Swapping side chains on a nanobody against an Arm DNA-binding domain

The target is an Arm DNA-binding domain-containing protein from Aeromonadaceae.

Target sequence: MGSIRSREGKLFFDFHYQMIRCREQTLLKDTKLNRCKLEKIMGEIDGAIRLGRFIYRDYFPNSKRCAQFDQCDVATQQLIASQPESPSLISNMCHRRCKNDPLTPE

Starting nanobody, numbered sequentially along its chain: QVQLQESGGGLVAAGGSLRLSCAASGNTSIISNMGWYRQAPGKERELVASISDDGSTNYADSVKGRFTISRDNAKNTVYLAMASLKPEDTAVYYCAAATIFLDEDEPPGLLPYNYWGQGTQVTVSS

Predicted structure:
Amino acid sequence: MGSIRSREGKLFFDFHYQMIRCREQTLLKDTKLNRCKLEKIMGEIDGAIRLGRFIYRDYFPNSKRCAQFDQCDVATQQLIASQPESPSLISNMCHRRCKNDPLTPE
Amino acid sequence: QVQLQESGGGLVAAGGSLRLSCAASGNTSIISNMGWYRQAPGKERELVASISDDGSTNYADSVKGRFTISRDNAKNTVYLAMASLKPEDTAVYYCAAATIFLDEDEPPGLLPYNYWGQGTQVTVSS
Repeated sequence: MGSIRSREGKLFFDFHYQMIRCREQTLLKDTKLNRCKLEKIMGEIDGAIRLGRFIYRDYFPNSKRCAQFDQCDVATQQLIASQPESPSLISNMCHRRCKNDPLTPE
Repeated sequence: QVQLQESGGGLVAAGGSLRLSCAASGNTSIISNMGWYRQAPGKERELVASISDDGSTNYADSVKGRFTISRDNAKNTVYLAMASLKPEDTAVYYCAAATIFLDEDEPPGLLPYNYWGQGTQVTVSS
């Protein structure tokens, strides 16, 4: 399972994929709202990895690590292309890790 | 990847109104800012309006008070409401989207838009 961490006030993804530790820096400041957004994305990534449907470039298009994973992700891209709009188990396994509407108290 | 599809362009008389839409598809969860650019014949592409995740907007001076950008995050769609159109608003309008990431190959201080639509023509007749 990956995590959202902070360095110098900015958030980054810290996770493992294909036995490789991956850290991907974002532009987002460490705020509750931004952590909530990134935790949702991390949950999507974790679910996609577990189901064998993760494509690194889809989440980290600017990362230099993309070249490293593009070759191993080819089979995954082909599988997804054969079912491009199928309901995804990823969406069924994504869950909120935090309150996602801080402006609407109940 | 993210795909952007514009719609709503066309021919309109001066003083008229149009509403452009831009639907984002693919992995839209990484998108932070979306915006509209335009390019008139013989000119460089210029920012018209942008909107961030938090709803903050920015407008070119030439369209302030006439154009309104809005965003429907549930539909991953951004809109440009254009009112009081002038012949100088004639251009191809492009939707653009930026991600939450630094581009490691970009110079420091630039805010690159990573994704662009195909464009939609807006023509304002006098």

Every structure and outcome here reflects how a predictive model sees the interface, and none is a laboratory measurement.

The first variant puts threonine in place of the nanobody's Ser32 and arginine in place of its Tyr115. The old residues only graze the target's Lys37 and Pro61, respectively. This variant underperforms the starting design in silico by a wide margin. The model cannot place it reliably on the target, so there are no contacts to explain the drop.

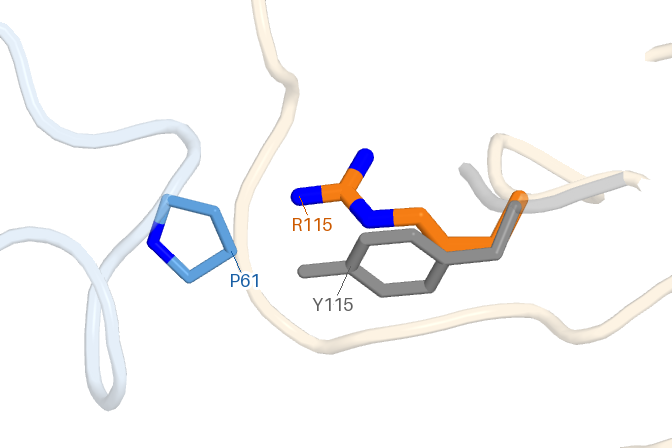
Arginine in place of Tyr115, overlaid on the earlier pose near Pro61, with the old side chain gray, the new one orange and the target blue. Only one of the repeated predictions is pictured each time, with dashes for its possible hydrogen bonds; the text goes by what most predictions agree on, which may be fewer bonds.

Again from the starting design, valine goes in place of Ser32, isoleucine in place of Leu102 and tyrosine in place of Glu104. Leu102 rests against the target's Leu27, while Glu104 has no lasting partner. The result underperforms, and its position is uncertain. Both variants so far put a branched side chain at position 32, but neither tests it alone.

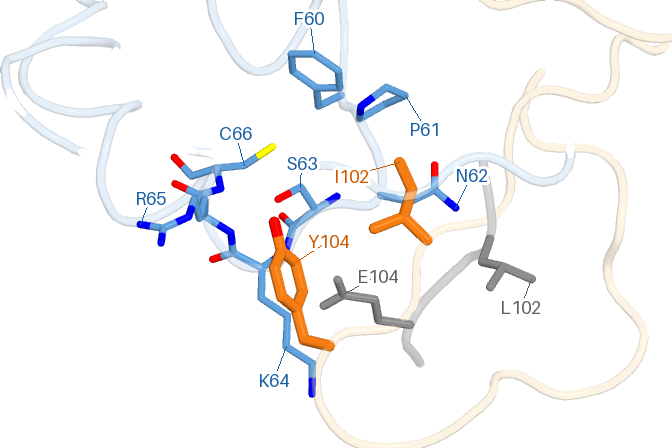
Tyrosine in place of Glu104 and isoleucine in place of Leu102, overlaid on the earlier pose beside target residues Phe60 to Cys66.

Next come leucine in place of Ile31 and aspartate in place of both Asn58 and Asn114. Ile31 hydrogen-bonds through its backbone to the target's Lys37, Asn114 bonds to the target's Asn62, and Asn58 makes no regular contact. The variant underperforms in silico, with no dependable pose. Aspartate lacks asparagine's donor group, which might matter at position 114.

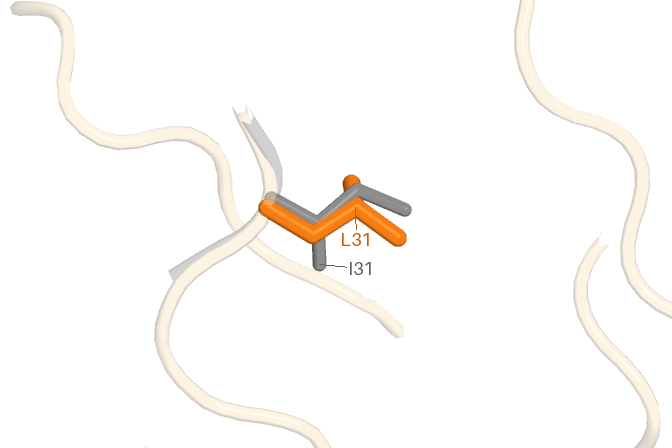
Leucine in place of Ile31, with no target residue near enough to draw.

Another variant has asparagine in place of Phe101, tyrosine in place of Asp105 and isoleucine in place of Tyr115. Phe101, in the CDR3 loop, lies against the target's Phe13, Thr26 and Phe60; Asp105 and Tyr115 just brush its Lys64 and Pro61. This combination greatly underperforms and finds no settled position. A small polar amide is probably a poor substitute for a ring among aromatic neighbors, though the other swaps may contribute.

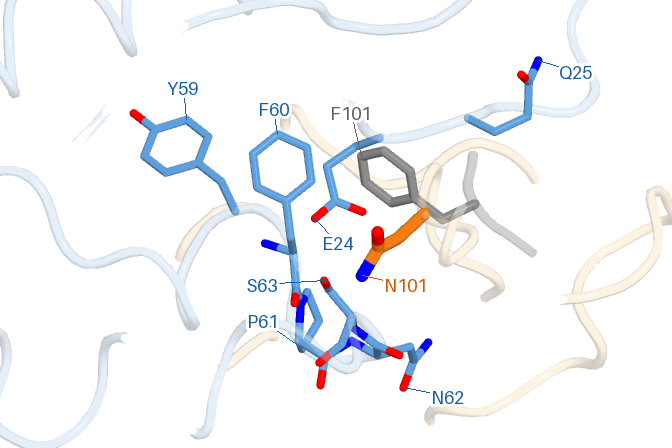
Asparagine in place of Phe101, near the target's Gln25, Phe60 and Pro61.

Glycine in place of Ser29 is then paired with tyrosine in place of Phe101. Ser29, in CDR1, touches the target's Ile41 and hydrogen-bonds to its Glu44. In silico the pair underperforms, leaving the pose in doubt. Glycine removes a bonding hydroxyl, while tyrosine brings one to a largely nonpolar patch, and either could be costly.

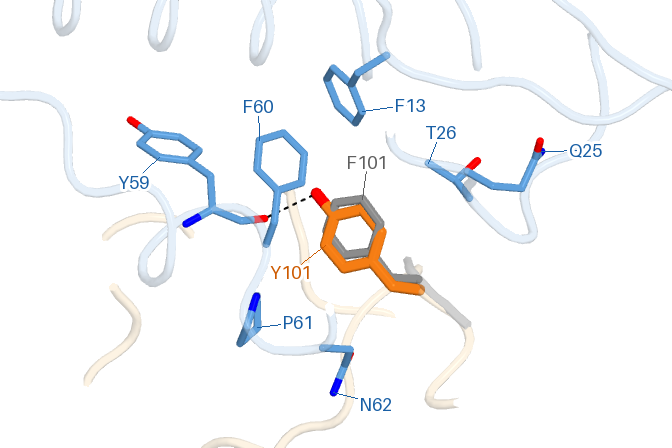
Tyrosine in place of Phe101, near the target's Phe13, Thr26 and Phe60.

The next swaps are phenylalanine in place of Ile30, histidine in place of Asp53 and glutamate in place of Asp105. Ile30 nestles against the target's Tyr59 and Pro61, and Asp53, in CDR2, forms a salt bridge with its Lys37. The variant underperforms badly and cannot be placed with confidence. Crowding at position 30 and the loss of negative charge at 53 are both plausible causes.

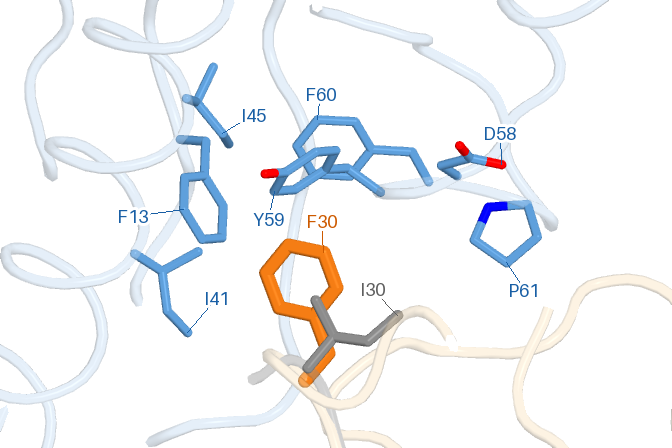
Phenylalanine in place of Ile30, near the target's Ile41, Tyr59 and Pro61.

Phenylalanine in place of Tyr115, at the fringe of the target's Pro61, is tried alone. It performs on a par with the starting design and is not kept. The new ring makes no persistent contact, suggesting that the hydroxyl adds little here.

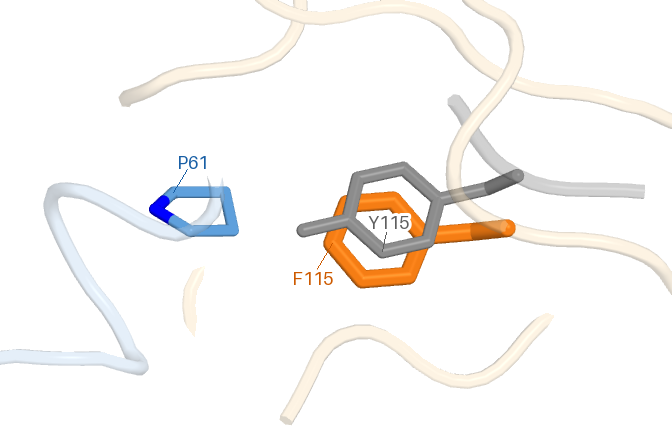
Phenylalanine in place of Tyr115, beside the target's Pro61.

A further variant carries phenylalanine in place of Ile31, proline in place of Glu104 and asparagine in place of Asp105. Of the old residues, only Ile31 has a substantial contact, its backbone bond to the target's Lys37. This variant outperforms the starting design in silico and becomes the best design so far. Phe31 keeps that bond, Pro104 grazes the target's Asn62 and Asn105 holds no contact, while Ser29 slips off the target's Ile41. These contacts do not explain the gain, and no single swap can be credited.

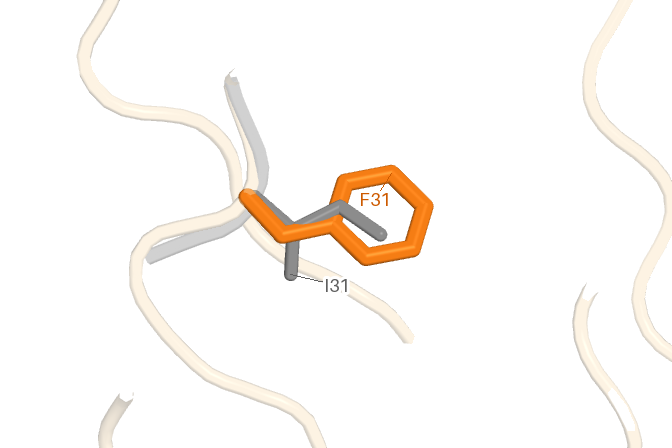
Phenylalanine in place of Ile31, with no target residue within drawing range.

On this new base, valine goes in place of Asn27 and tyrosine in place of Asn114. Asn27 hydrogen-bonds to the backbone of the target's Asp58 and leans on its Tyr59; Asn114 now scarcely reaches the target's Asn62. The pair underperforms the best design so far by a long way, with no trustworthy pose. Valine's side chain cannot hydrogen-bond, which may matter in this setting.

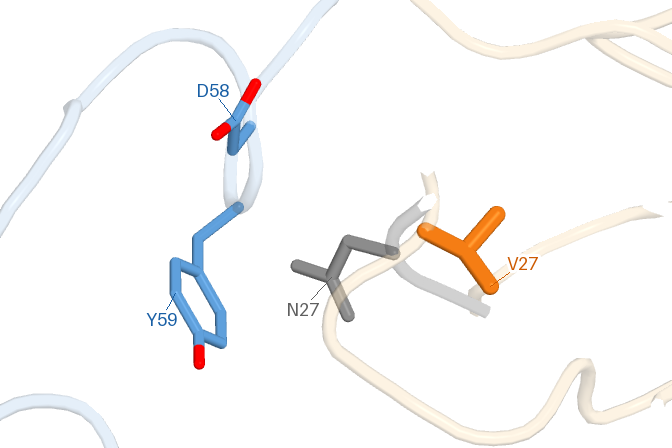
Valine in place of Asn27, overlaid on the earlier pose beside the target's Asp58 and Tyr59.

Tyrosine in place of Asn114, the residue skimming the target's Asn62, is then tried alone. It strongly outperforms the best design so far and is carried forward. Tyr114 itself has no stable target contact. Instead, the nanobody's Tyr113 settles against the target's Pro61 and Asn62, and the backbone of Leu102 bonds to Asn62 as Asp103 eases away. The tyrosine probably acts indirectly, by reshaping CDR3. The comparison also points to Val27 as the liability in the preceding pair.

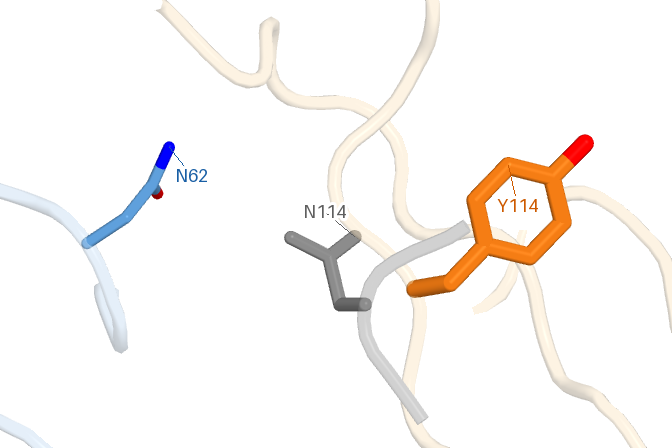
Tyrosine in place of Asn114, beside the target's Asn62.

Next are alanine in place of Phe31, glutamine in place of Phe101 and leucine in place of Asp103. Phe31 makes the backbone bond to the target's Lys37, Phe101 now spans its Phe13, Gln25, Thr26, Phe60 and Pro61, and Asp103 hardly meets its Asn62. In silico the variant underperforms severely, and no clear pose emerges. Losing the broad contact of the Phe101 ring is a likely, though not isolated, cause.

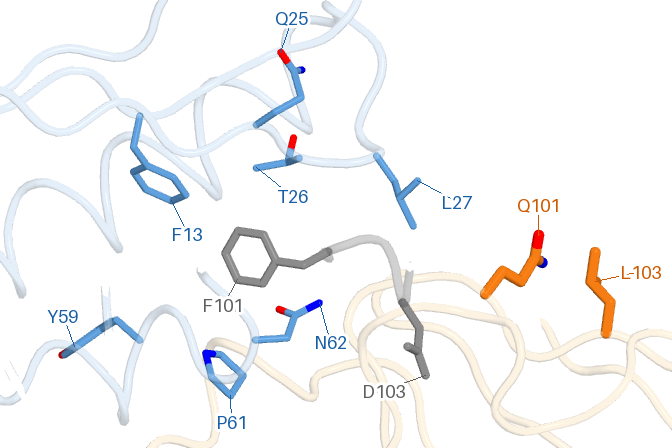
Glutamine in place of Phe101 and leucine in place of Asp103, overlaid on the earlier pose near the target's Phe13, Thr26 and Asn62.

Glutamate in place of Leu102 changes a residue that lies on the target's Leu27 and bonds through its backbone to Asn62. This single swap underperforms. Glu102 retains both contacts, but the nanobody's Tyr113 loses its hold on the target's Pro61 and Asn62. A negative charge here may unsettle the loop, with the cost appearing at another residue.

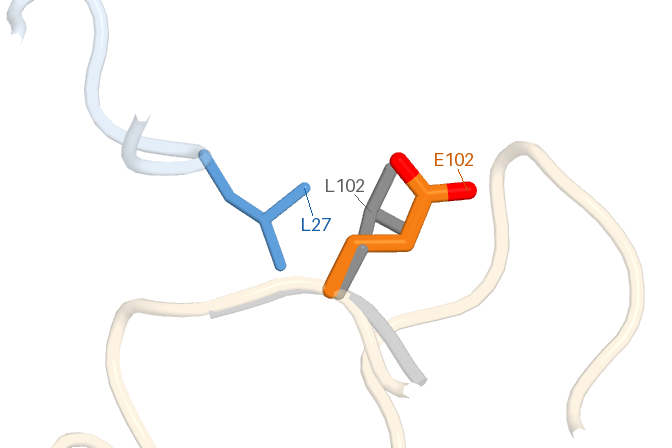
Glutamate in place of Leu102, beside the target's Leu27.

Aspartate in place of Pro104 is combined with phenylalanine in place of Tyr115. Pro104 grazes the target's Asn62, and Tyr115 by now sits against its Pro61. The pair outperforms the best design so far in silico, and both swaps stay. Phe115 remains on Pro61, Asp104 lightly touches the target's Asn62 and Lys64, and Phe101 leaves its Gln25. Attraction between aspartate and lysine could help, as could a less polar ring on proline, but the contacts do not settle which.

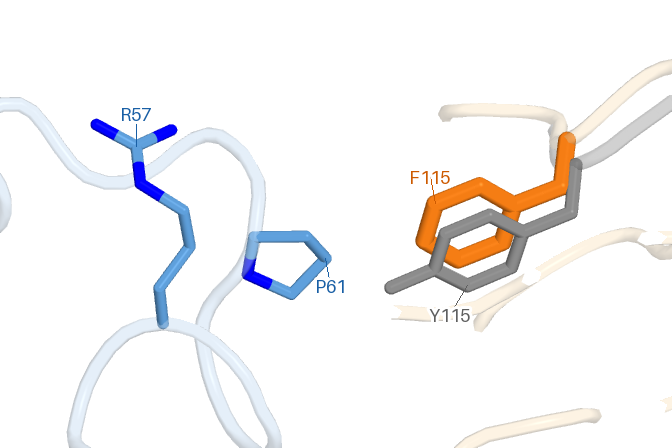
Phenylalanine in place of Tyr115, near the target's Arg57 and Pro61.

The following variant has aspartate in place of Asn27, leucine in place of Phe101 and lysine in place of Tyr113. Asn27 contacts the target's Asp58 and Tyr59, Phe101 covers the patch around its Phe13 and Phe60, and Tyr113 lies on its Pro61 and Asn62. The variant underperforms heavily, without a reliable pose. It gives up aromatic packing and sets a negative charge near Asp58, and either might be responsible.

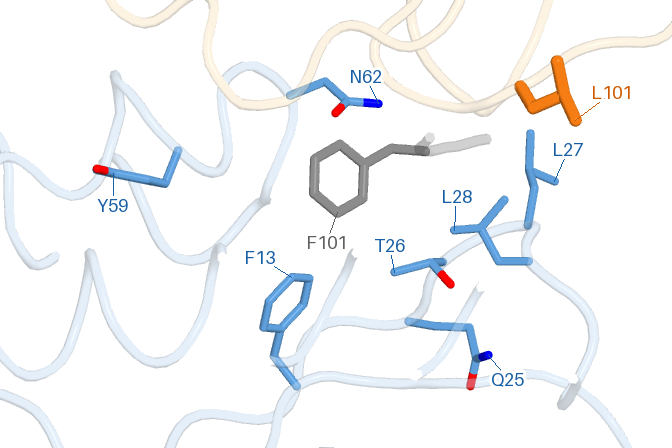
Leucine in place of Phe101, overlaid on the earlier pose near the target's Phe13, Thr26 and Tyr59.

Valine in place of Asn27 returns, now with lysine in place of Leu102 and glutamate in place of Leu110. Asn27 still bonds to the backbone of the target's Asp58, Leu102 meets its Leu27 and Asn62, and Leu110 has no regular partner. This set outperforms the best design so far and replaces it. Val27 gives up the bond but stays against Asp58 and Tyr59, and Lys102 preserves leucine's contacts. Glu110 forms a salt bridge with the target's Lys10 and touches its Leu27, while Ser29 and Ile30 close onto its Ile41. These additions may offset the lost bond, which could explain why valine is accepted here and was not earlier.

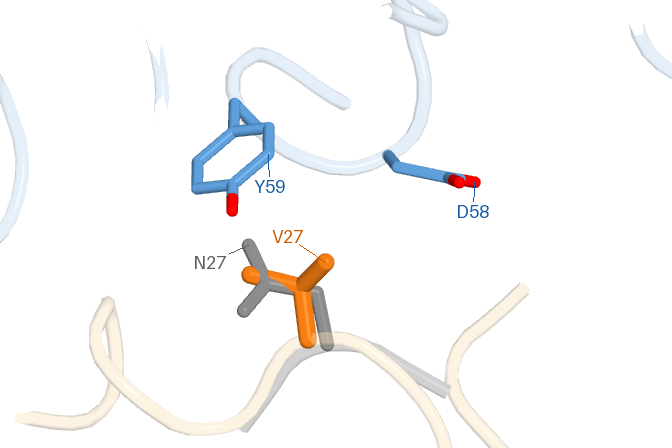
Valine in place of Asn27, beside the target's Asp58 and Tyr59.

Tyrosine then goes in place of Ser29, and tryptophan in place of both Phe101 and Leu111. Ser29 engages the target's Lys37, Ile41 and Glu44, Phe101 occupies its usual patch, and Leu111 brushes the target's Leu27. The variant underperforms sharply in silico and has no convincing pose. Every swap adds bulk, so crowding is a reasonable guess.

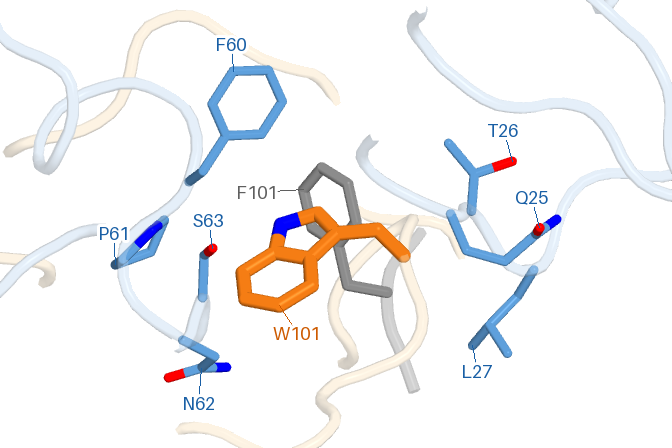
Tryptophan in place of Phe101, near the target's Thr26, Phe60 and Pro61.

The best design overall is therefore the one that gained Glu110. It carries Val27, Phe31, Lys102, Asp104, Asn105, Glu110, Tyr114 and Phe115, greatly outperforms the starting nanobody in silico, and has a confidently predicted interface.

Final sequence: QVQLQESGGGLVAAGGSLRLSCAASGVTSIFSNMGWYRQAPGKERELVASISDDGSTNYADSVKGRFTISRDNAKNTVYLAMASLKPEDTAVYYCAAATIFKDDNEPPGELPYYFWGQGTQVTVSS

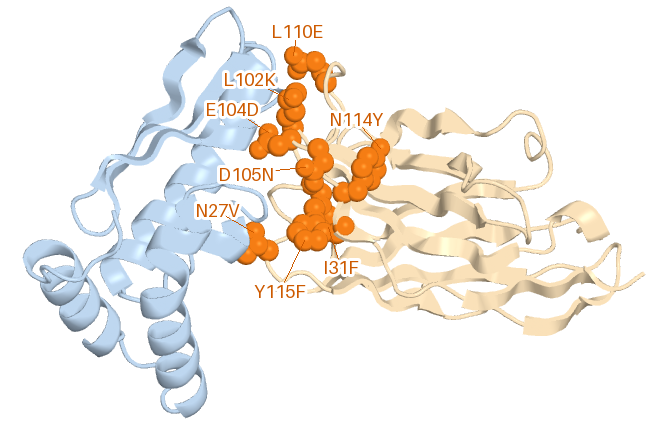
The final complex, with the target pale blue, the nanobody pale orange and the side chains that differ from the start as orange spheres.

Against this target, the predictions favor a nonpolar center. The nanobody's Phe101 lies on the target's Phe13, Thr26, Phe60 and Pro61, beside Ile100, which pairs backbone to backbone with the target's Leu27 and was never varied. Ile30 and the rings of Tyr113 and Phe115 gather around the target's Pro61, with Tyr114 apparently supporting the loop. Around this center, the predictions favor matched polar partners: a small hydroxyl side chain at 29 for the target's Glu44, and acidic side chains at 53 and 110 for its Lys37 and Lys10.

They disfavor glutamate at 102, where leucine and lysine both appear in improved designs, and accept valine at 27 only in some company. Every variant that replaces Phe101, Ser29 or Ser32 underperforms, so those residues seem best left alone, although each was only ever swapped alongside others.